Notes on an antibody Fv against a DUF2384 domain-containing protein

The starting design was an antibody Fv, a paired VH and VL, set against a DUF2384 domain-containing protein from Vibrio. The structures and the outcomes in these notes were all computed, not measured: each effect on binding was predicted by scoring interfaces that a model had built. Whether any of these designs really binds is unknown. Residues are numbered sequentially along each chain shown.

Target sequence: MDKTKQNATELLTQWGASAAQIESIFHLDSDDSLQTRVNLLFSISDCLHLLYRDENTRNRYMLAKNNGPYFEGRKPLEIIASGKMEDLTEVHARIRMMVCI

Starting design: VH: EVQLQESGPSLVKPSQTLSLTCSVTGDSISDKVWSWIRKFPGNKLEYMGYIFKDGETSYHPSLKSRISITRDTSKNQHYLQLSSVTTEDTATYYCANSKRGYWGEGTLVTVSA VL: DIVLTQSPATLSVTPGDSVSLSCRASQSISNYLHWYQQKSHESPRLLIKYTSESVSGIPSRFSGSGSGTDFTLSINSVETEDFGMYFCQQNSDFPLTFGGGTKLEIK

Predicted structure:
Amino acid sequence: MDKTKQNATELLTQWGASAAQIESIFHLDSDDSLQTRVNLLFSISDCLHLLYRDENTRNRYMLAKNNGPYFEGRKPLEIIASGKMEDLTEVHARIRMMVCI
Amino acid sequence: EVQLQESGPSLVKPSQTLSLTCSVTGDSISDKVWSWIRKFPGNKLEYMGYIFKDGETSYHPSLKSRISITRDTSKNQHYLQLSSVTTEDTATYYCANSKRGYWGEGTLVTVSA
Amino acid sequence: DIVLTQSPATLSVTPGDSVSLSCRASQSISNYLHWYQQKSHESPRLLIKYTSESVSGIPSRFSGSGSGTDFTLSINSVETEDFGMYFCQQNSDFPLTFGGGTKLEIK
């Protein structure tokens, strides 16, 4: 699957993101950051596929409250919907560490 | 069935670069993260770093100036290079995948003058 | 770095005994604590993930408990094949770290 904004939008929709959240995630201004954001979203998806065999569990992960160390009861989707690259990068790093046991 | 096997020199001189190969066999297409771990004399384990399926790496901060983890997907191999070694790098080196149930057999590398 | 302190360093038991191995973290790691076993001349294998989650193929006599900073691996009725080294490992924060190990040996 091509790592495009359109395909990343479909991925976010599968995770339960609202149109407003999707707009916020991609609100950044420069084309240079768009591909980085898309790559990070697909990397999160890849990590979820490694972590969870069940598709419903994978699709609900980002929308559910997460009691992990960094997340502390927040929904990962709400964190990345801030539109800040720092938030997307940190959520990605935290999920990626879960694969490394 | 996934199998991992480390290979490389068992003796390396101080200041040289330690180079190891992890050869992966089997048909597990779900394994996307490959790691290097080492076990020092006295049973101390250190998670050295990993390479993700997109080629991104993460390295232990104490090693980041000396370590390189790379891969060749056409050979189904990944590699560890650790430069400027000292006797304190003497350890058994393991490669492992994200399933954690599949560590290689380990290879002892001794750093000695 | 998060330091994991395992105790005791060595535990001498007779087959059939039930034992508990301790792992203590230098800061809260929630439930991001995993247990490995390494028998002589073997590679490490994962026993318990995320404090208490079972791993396929691992005998039910192994169980884990704890949270935050204090974690326990329990082995109910030790069998002769259980002797070896046991390590805890955390993935709560980078870098990933291991405990110093507990050696389970025959009395």
């Amino acid at each position: 699957m091509d790592k495009t904004k359109q395909n990343a939008t479909e991925l976010l929709t599968q995770w339960g993101a609202s149109a407003a959240q999707i707009e916020s995630i991609f609100h950044l201004d420069s084309d240079d950051s768009l591909q980085t954001r898309v790559n990070l979203l697909f990397s999160i998806s890849d990590c979820l596929h490694l972590l969870y065999r069940d598709e419903n569990t994978r699709n609900r992960y980002m929308l559910a409250k997460n009691n992990g160390p960094y997340f502390e009861g927040r929904k990962p989707l709400e964190i990345i919907a801030s539109g800040k690259m720092e938030d997307l990068t940190e959520v990605h790093a935290r999920i990626r560490m879960m694969v490394c046991i | 069935e996934v199998q991992l096997q480390e290979s490389g020199p068992s003796l390396v001189k101080p200041s040289q670069t330690l180079s190891l190969t992890c050869s992966v066999t089997g048909d597990s297409i779900s394994d996307k993260v490959w790691s290097w771990i080492r076990k020092f004399p006295g049973n101390k384990l250190e998670y050295m770093g990993y390479i993700f399926k997109d080629g991104e790496t993460s390295y232990h901060p104490s090693l980041k100036s000396r370590i390189s983890i790379t891969r060749d997907t056409s050979k189904n191999q990944h590699y560890l290079q650790l430069s400027s070694v000292t006797t304190e790098d003497t350890a058994t080196y393991y490669c492992a995948n994200s399933k954690r149930g599949y560590w290689g057999e380990g290879t002892l590398v001794t750093v000695s003058a | 770095d998060i330091v994991l302190t395992q105790s005791p360093a060595t535990l001498s038991v007779t087959p059939g005994d039930s034992v508990s191995l301790s792992c203590r973290a230098s800061q809260s790691i929630s439930n991001y604590l995993h247990w490995y076993q390494q028998k002589s001349h073997e590679s490490p294998r994962l026993l318990i993930k995320y404090t208490s989650e079972s791993v396929s193929g691992i005998p039910s006599r192994f169980s884990g408990s704890g949270s935050g900073t204090d974690f326990t691996l329990s082995i109910n009725s030790v069998e002769t094949e259980d002797f070896g080294m046991y390590f805890c490992q955390q993935n709560s924060d980078f870098p990933l770290t291991f405990g110093g190990g507990t050696k389970l040996e025959i009395k």

In the starting model, both chains gathered around the end of the target chain, Met97 to Ile101, with Arg94 and Arg96 close by. This surface offered three things: greasy side chains, exposed backbone that could accept or donate hydrogen bonds, and positive charge. VL covered most of the tail. Its Tyr50 hydrogen-bonded to the backbone of Met98 and packed against Ile101, its Asn91 hydrogen-bonded to the backbone of Met97, and its Asp93 formed a salt bridge with Arg94. VH covered the neighboring ground, with Val33 and Tyr50 against Cys100, and Phe52 and Glu56 against Arg96. This design was the first reference.

The first candidate carried two swaps, VH Asp54Ser in CDR-H2 and VL Ile29Thr in CDR-L1. It came out far behind the reference in the prediction, so the reference stayed. Before the change, Asp54 made only slight contact with the target's Ser43, and Ile29 had no lasting contact at all. With both swaps in place, the model no longer gave a binding arrangement that could be trusted. The original contacts were too thin to explain so large a drop, and the pair cannot be separated.

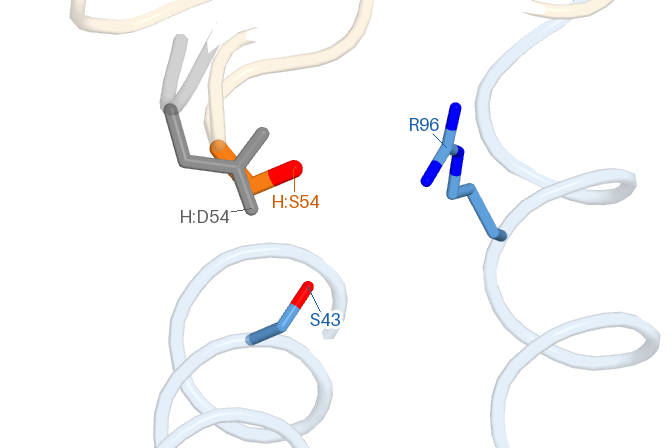
Close-up of VH Asp54Ser, the variant laid onto the earlier design's pose, with the old side chain in gray, the new one in orange, and the target's Ser43 and Arg96 in blue. Throughout, dashed lines are the polar contacts of just the one model drawn; only those that persist from model to model count as bonds in the text.

The second candidate combined VH Ser30Tyr in CDR-H1 with VL Asn91Ile in CDR-L3. Predicted affinity was much lower, and the reference was kept. Ser30 had no steady partner on the target, whereas the Asn91 side chain hydrogen-bonded to the backbone of Met97. Isoleucine has no polar group in its side chain with which to replace that bond, which probably contributed. The tyrosine may have done harm too, since the two swaps were only tried together and neither residue ended in a reliable pose.

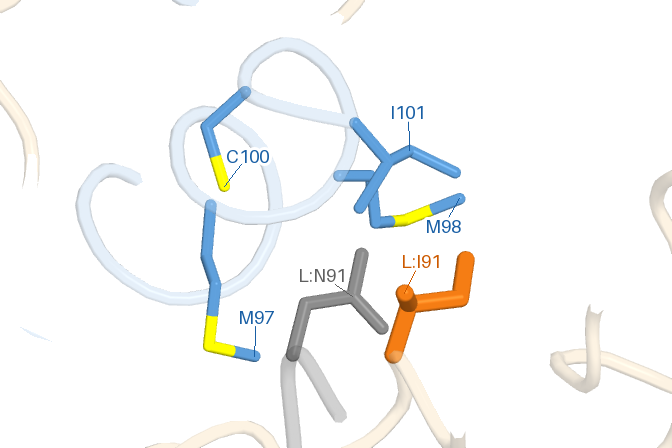
Close-up of VL Asn91Ile with the target's Met97, Met98, Cys100 and Ile101.

Next came a single swap in CDR-H2, VH Glu56Asp. The calculation saw practically no difference, so the reference did not change. Glutamate had rested against the target's Arg96; the shorter aspartate kept that contact and was also modelled in a salt bridge with the same arginine. Both residues carry a negative charge, which may be why either one suited this spot.

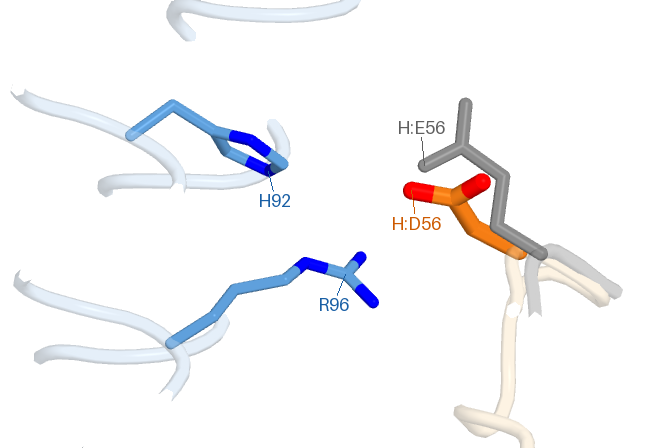
Close-up of VH Glu56Asp with the target's His92 and Arg96.

The following candidate changed a framework residue of VL beside CDR-L2, Lys49His. This swap was disfavored by the calculation, and the reference stayed in place. Lysine had packed against the target's Ile101, and so did histidine. The model even showed a new hydrogen bond between the backbones of VH Ser98 and Ile101. The contacts therefore do not explain the loss.

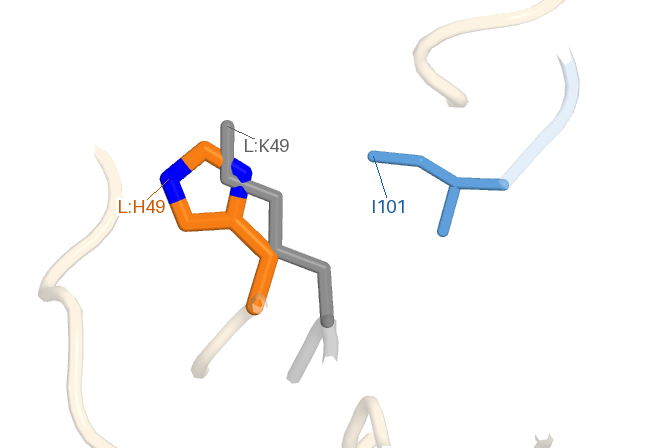
Close-up of VL Lys49His with the target's Ile101.

The next candidate paired VH Val33Ile, in CDR-H1, with VH Glu56Asp, the swap already seen alone. Together they came out ahead in the prediction, and this design became the new reference. Isoleucine, slightly larger than valine, kept its contact with the target's Cys100 but not the one with Val99, while Asp56 held a salt bridge with Arg96. Because Glu56Asp had made no real difference by itself, the isoleucine probably mattered, either directly or in combination with the aspartate. It was never tested alone, and its contacts do not show why it would help.

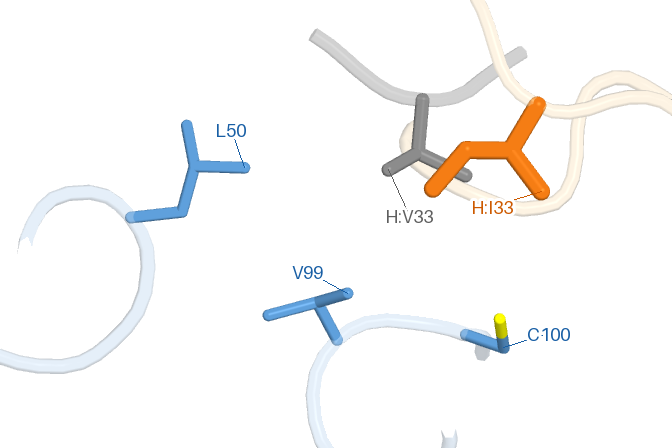
Close-up of VH Val33Ile with the target's Leu50, Val99 and Cys100.

Two swaps followed on that reference: VH Asp54Trp in CDR-H2 and VL Tyr50Glu in CDR-L2. The candidate was strongly disfavored by the calculation, and the reference was retained. In the reference, Asp54 now formed a salt bridge with the target's Arg96, and VL Tyr50 packed on Leu51 and Ile101 while hydrogen-bonding to the backbone of Met98. Tryptophan cannot supply the negative charge, and glutamate lacks tyrosine's aromatic ring, so both changes plausibly hurt. No dependable pose was left to show how the blame should be shared.

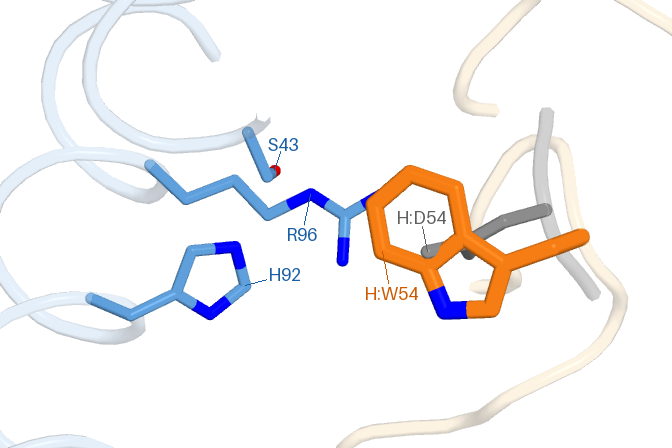
Close-up of VH Asp54Trp, the variant laid onto the earlier design's pose, with the target's Ser43, His92 and Arg96.

The next candidate made one small change in CDR-L3, VL Ser92Ala. It was expected to help, and it replaced the reference. Serine had only grazed the target's Pro69 and Met97, whereas alanine settled against Pro69. A small nonpolar side chain may simply be a better neighbor for proline than a hydroxyl that had found no hydrogen-bonding partner on the target.

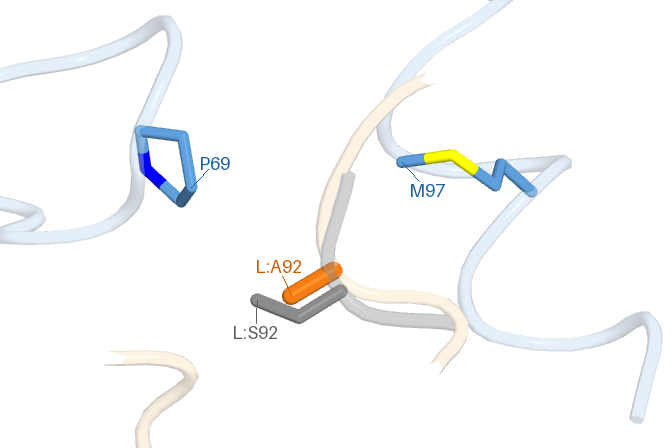
Close-up of VL Ser92Ala with the target's Pro69 and Met97.

Attention then moved to the aromatic residue in CDR-H2, with VH Phe52Asp. Predicted affinity fell steeply, and the reference stood. Phenylalanine had packed on the target's Cys47, Arg96 and Cys100. Aspartate gained a salt bridge with Arg96 but lost both cysteine contacts. Around it, Asp54 gave up its own salt bridge with Arg96, and VH Tyr47 lost its packing and hydrogen bond at Ile101. VH Lys53 found a salt bridge with Asp46, though it also sat near the like-charged Lys3. The likely lesson is that one more charge for Arg96 did not pay for a lost aromatic surface.

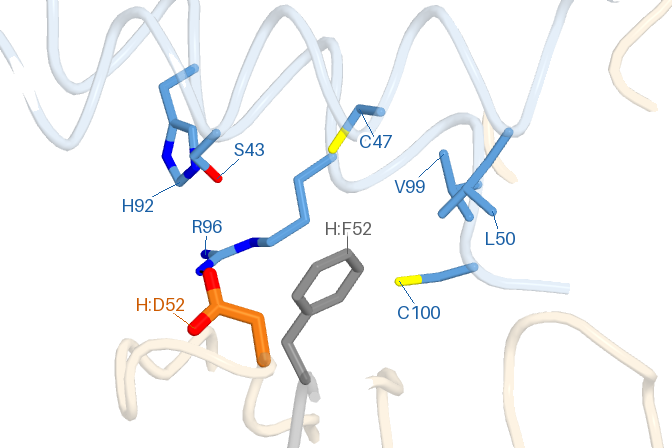
Close-up of VH Phe52Asp with the target's Ser43, Cys47, Leu50, His92, Arg96, Val99 and Cys100.

The next swap was VL Asp93Gly in CDR-L3. It was expected to hurt binding, and the reference remained as it was. Asp93 had packed on the target's Pro69 and formed a salt bridge with Arg94. Glycine has no side chain to do either, and it was left with only faint contact to Pro69 and Met97. Losing the charge partner of Arg94 is the most direct explanation. A few neighboring contacts also disappeared, including that of VL Phe94 with Ala93.

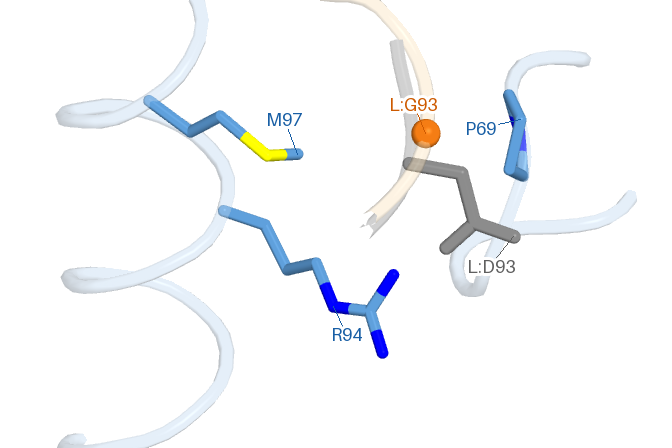
Close-up of VL Asp93Gly with the target's Pro69, Arg94 and Met97.

Position 52 of VH was then revisited with Phe52Leu. This candidate fell far behind in the prediction, so the reference kept its phenylalanine. Leucine is nonpolar too, yet it held on only to the target's Arg96 and lost Cys47 and Cys100. The salt bridge between VH Asp56 and Arg96 went missing as well. Taken with the aspartate result, this suggests that the site needs the size and aromatic ring of phenylalanine, not just a greasy side chain.

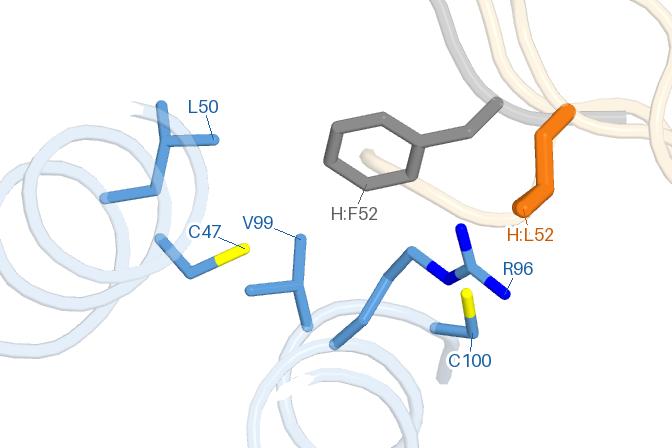
Close-up of VH Phe52Leu with the target's Cys47, Leu50, Arg96, Val99 and Cys100.

Another double candidate joined VH Tyr50Asn in CDR-H2 to VL His34Thr in CDR-L1. The calculation placed it far below the reference, which was kept. Tyr50 had packed on the target's Arg96 and Cys100, while asparagine only brushed Cys100. His34 had packed on Ile101, and threonine found no steady contact. Both replacements are smaller and lack a ring, so lost packing is a reasonable inference, but the share belonging to each is unknown.

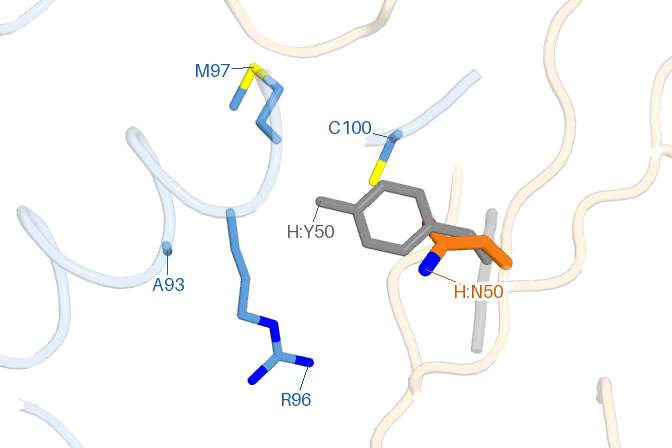
Close-up of VH Tyr50Asn with the target's Ala93, Arg96, Met97 and Cys100.

VL Ser28Gly, in CDR-L1, came next. The prediction was essentially level with the reference, which was not replaced. Serine had made only marginal contact with the target's Pro69, and glycine did the same. With so little at stake in this position, a neutral result is unsurprising.

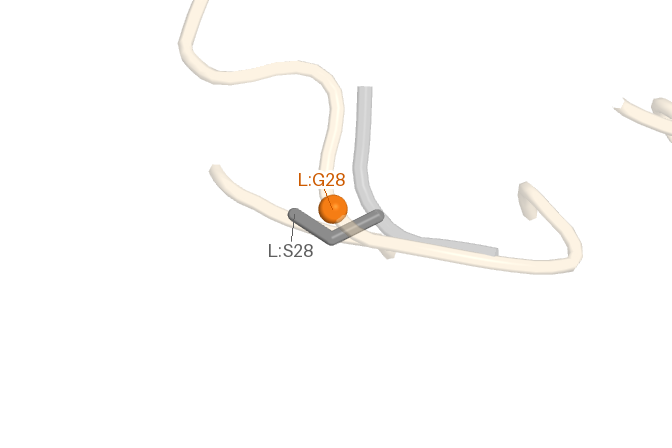
Close-up of VL Ser28Gly, with no target residue close enough to be drawn.

The next candidate, VL Tyr50Phe, removed a single hydroxyl group from CDR-L2. Predicted affinity was much lower, and the tyrosine stayed in the reference. Phenylalanine still packed on the target's Leu51 and Ile101, but the hydrogen bond to the backbone of Met98 was gone. VL Tyr36 gained a hydrogen bond to the backbone of Ile101, while VH Tyr47 lost its bond and packing there. Since the ring was preserved, the missing hydroxyl is the likeliest cause.

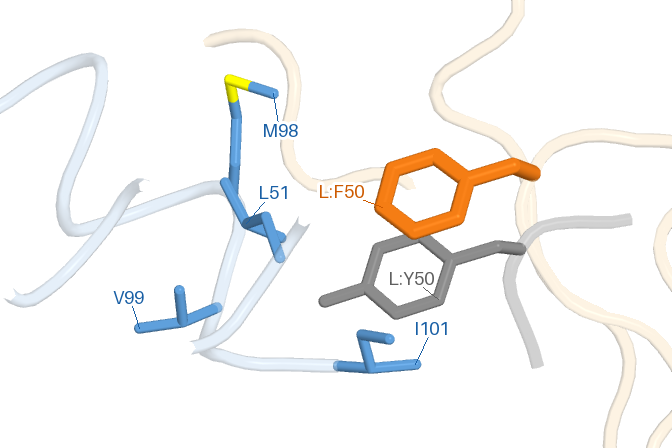
Close-up of VL Tyr50Phe with the target's Leu51, Met98, Val99 and Ile101.

In CDR-H3, the following candidate carried VH Lys99Arg. The swap was favored by the calculation and became part of a new reference. Lysine had packed on the target's Leu50. Arginine instead hydrogen-bonded to the backbone of Leu50 and Val99 and packed on Val99. Nearby, the VH Ser98 side chain gained a hydrogen bond to the backbone of Ile101. Both residues are positively charged, so the benefit probably came from arginine's greater capacity for hydrogen bonding, not from charge.

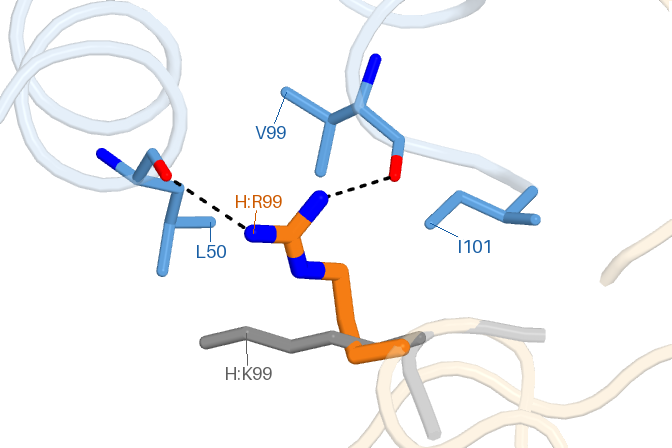
Close-up of VH Lys99Arg with the target's Leu50, Val99 and Ile101.

The last candidate returned to CDR-H2 with VH Tyr50His. It came out behind in the prediction, and the reference was left unchanged. Histidine still packed on the target's Cys100, as tyrosine had. The visible losses lay next door, where VH Tyr47 no longer packed on or hydrogen-bonded to Ile101. Histidine's smaller ring may fill this place less well, though its own contacts do not prove it.

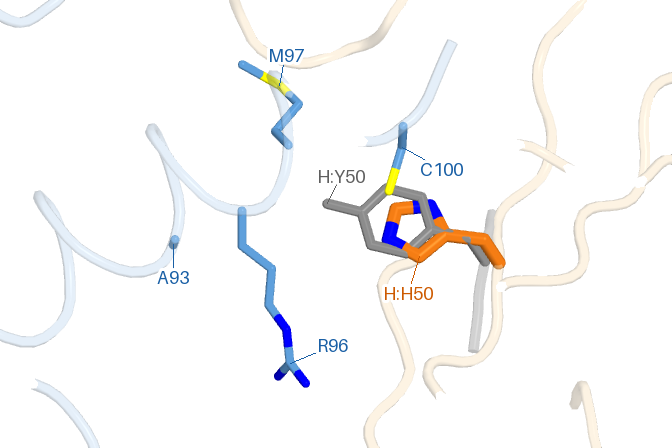
Close-up of VH Tyr50His with the target's Ala93, Arg96, Met97 and Cys100.

The overall best was therefore the reference that entered that last comparison. It carried VH Val33Ile, Glu56Asp and Lys99Arg together with VL Ser92Ala, and it was predicted to be far ahead of the starting design.

Final design: VH: EVQLQESGPSLVKPSQTLSLTCSVTGDSISDKIWSWIRKFPGNKLEYMGYIFKDGDTSYHPSLKSRISITRDTSKNQHYLQLSSVTTEDTATYYCANSRRGYWGEGTLVTVSA VL: DIVLTQSPATLSVTPGDSVSLSCRASQSISNYLHWYQQKSHESPRLLIKYTSESVSGIPSRFSGSGSGTDFTLSINSVETEDFGMYFCQQNADFPLTFGGGTKLEIK

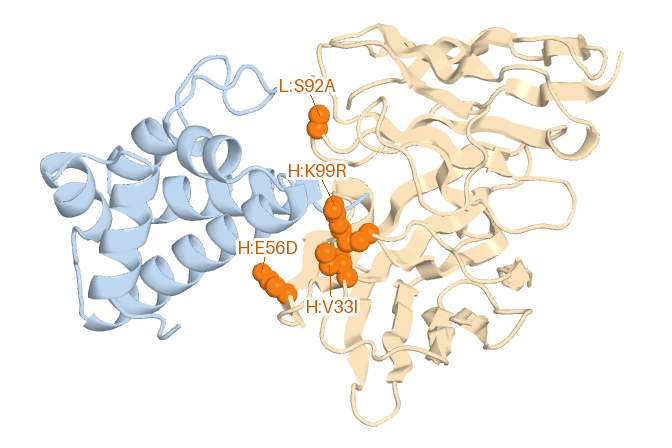
The whole final complex, with the target in pale blue, the binder in pale orange, and the side chains that differ from the start as orange spheres.

What the predictions favor is a binder that wraps the target's tail in rings, meets its backbone with hydrogen bonds, and answers its arginines with acids. VL position 50 wants a tyrosine, ring and hydroxyl together, for Leu51, Ile101 and the backbone of Met98. VH position 52 wants phenylalanine, as neither a charge nor a smaller greasy side chain sufficed. Tyrosine was also preferred at VH 50, where histidine fell behind; asparagine did worse, but in a paired test. VL 93 wants an acid for Arg94. At VH 56 either acid served against Arg96, and an acid at VH 54 looks wise, although both replacements there were tested alongside other swaps. Arginine suits VH 99, where it can reach backbone, and alanine suits VL 92, against Pro69. Isoleucine at VH 33 is promising but was never isolated from Asp56. Keeping VL Asn91 and His34 is prudent on similarly shared evidence, and VL Lys49 is best kept for reasons the contacts do not reveal. VL 28 appears tolerant. The main things to avoid are trimming the central aromatic residues, removing polar groups that hold the tail's backbone, and assuming that a new salt bridge will repay lost packing.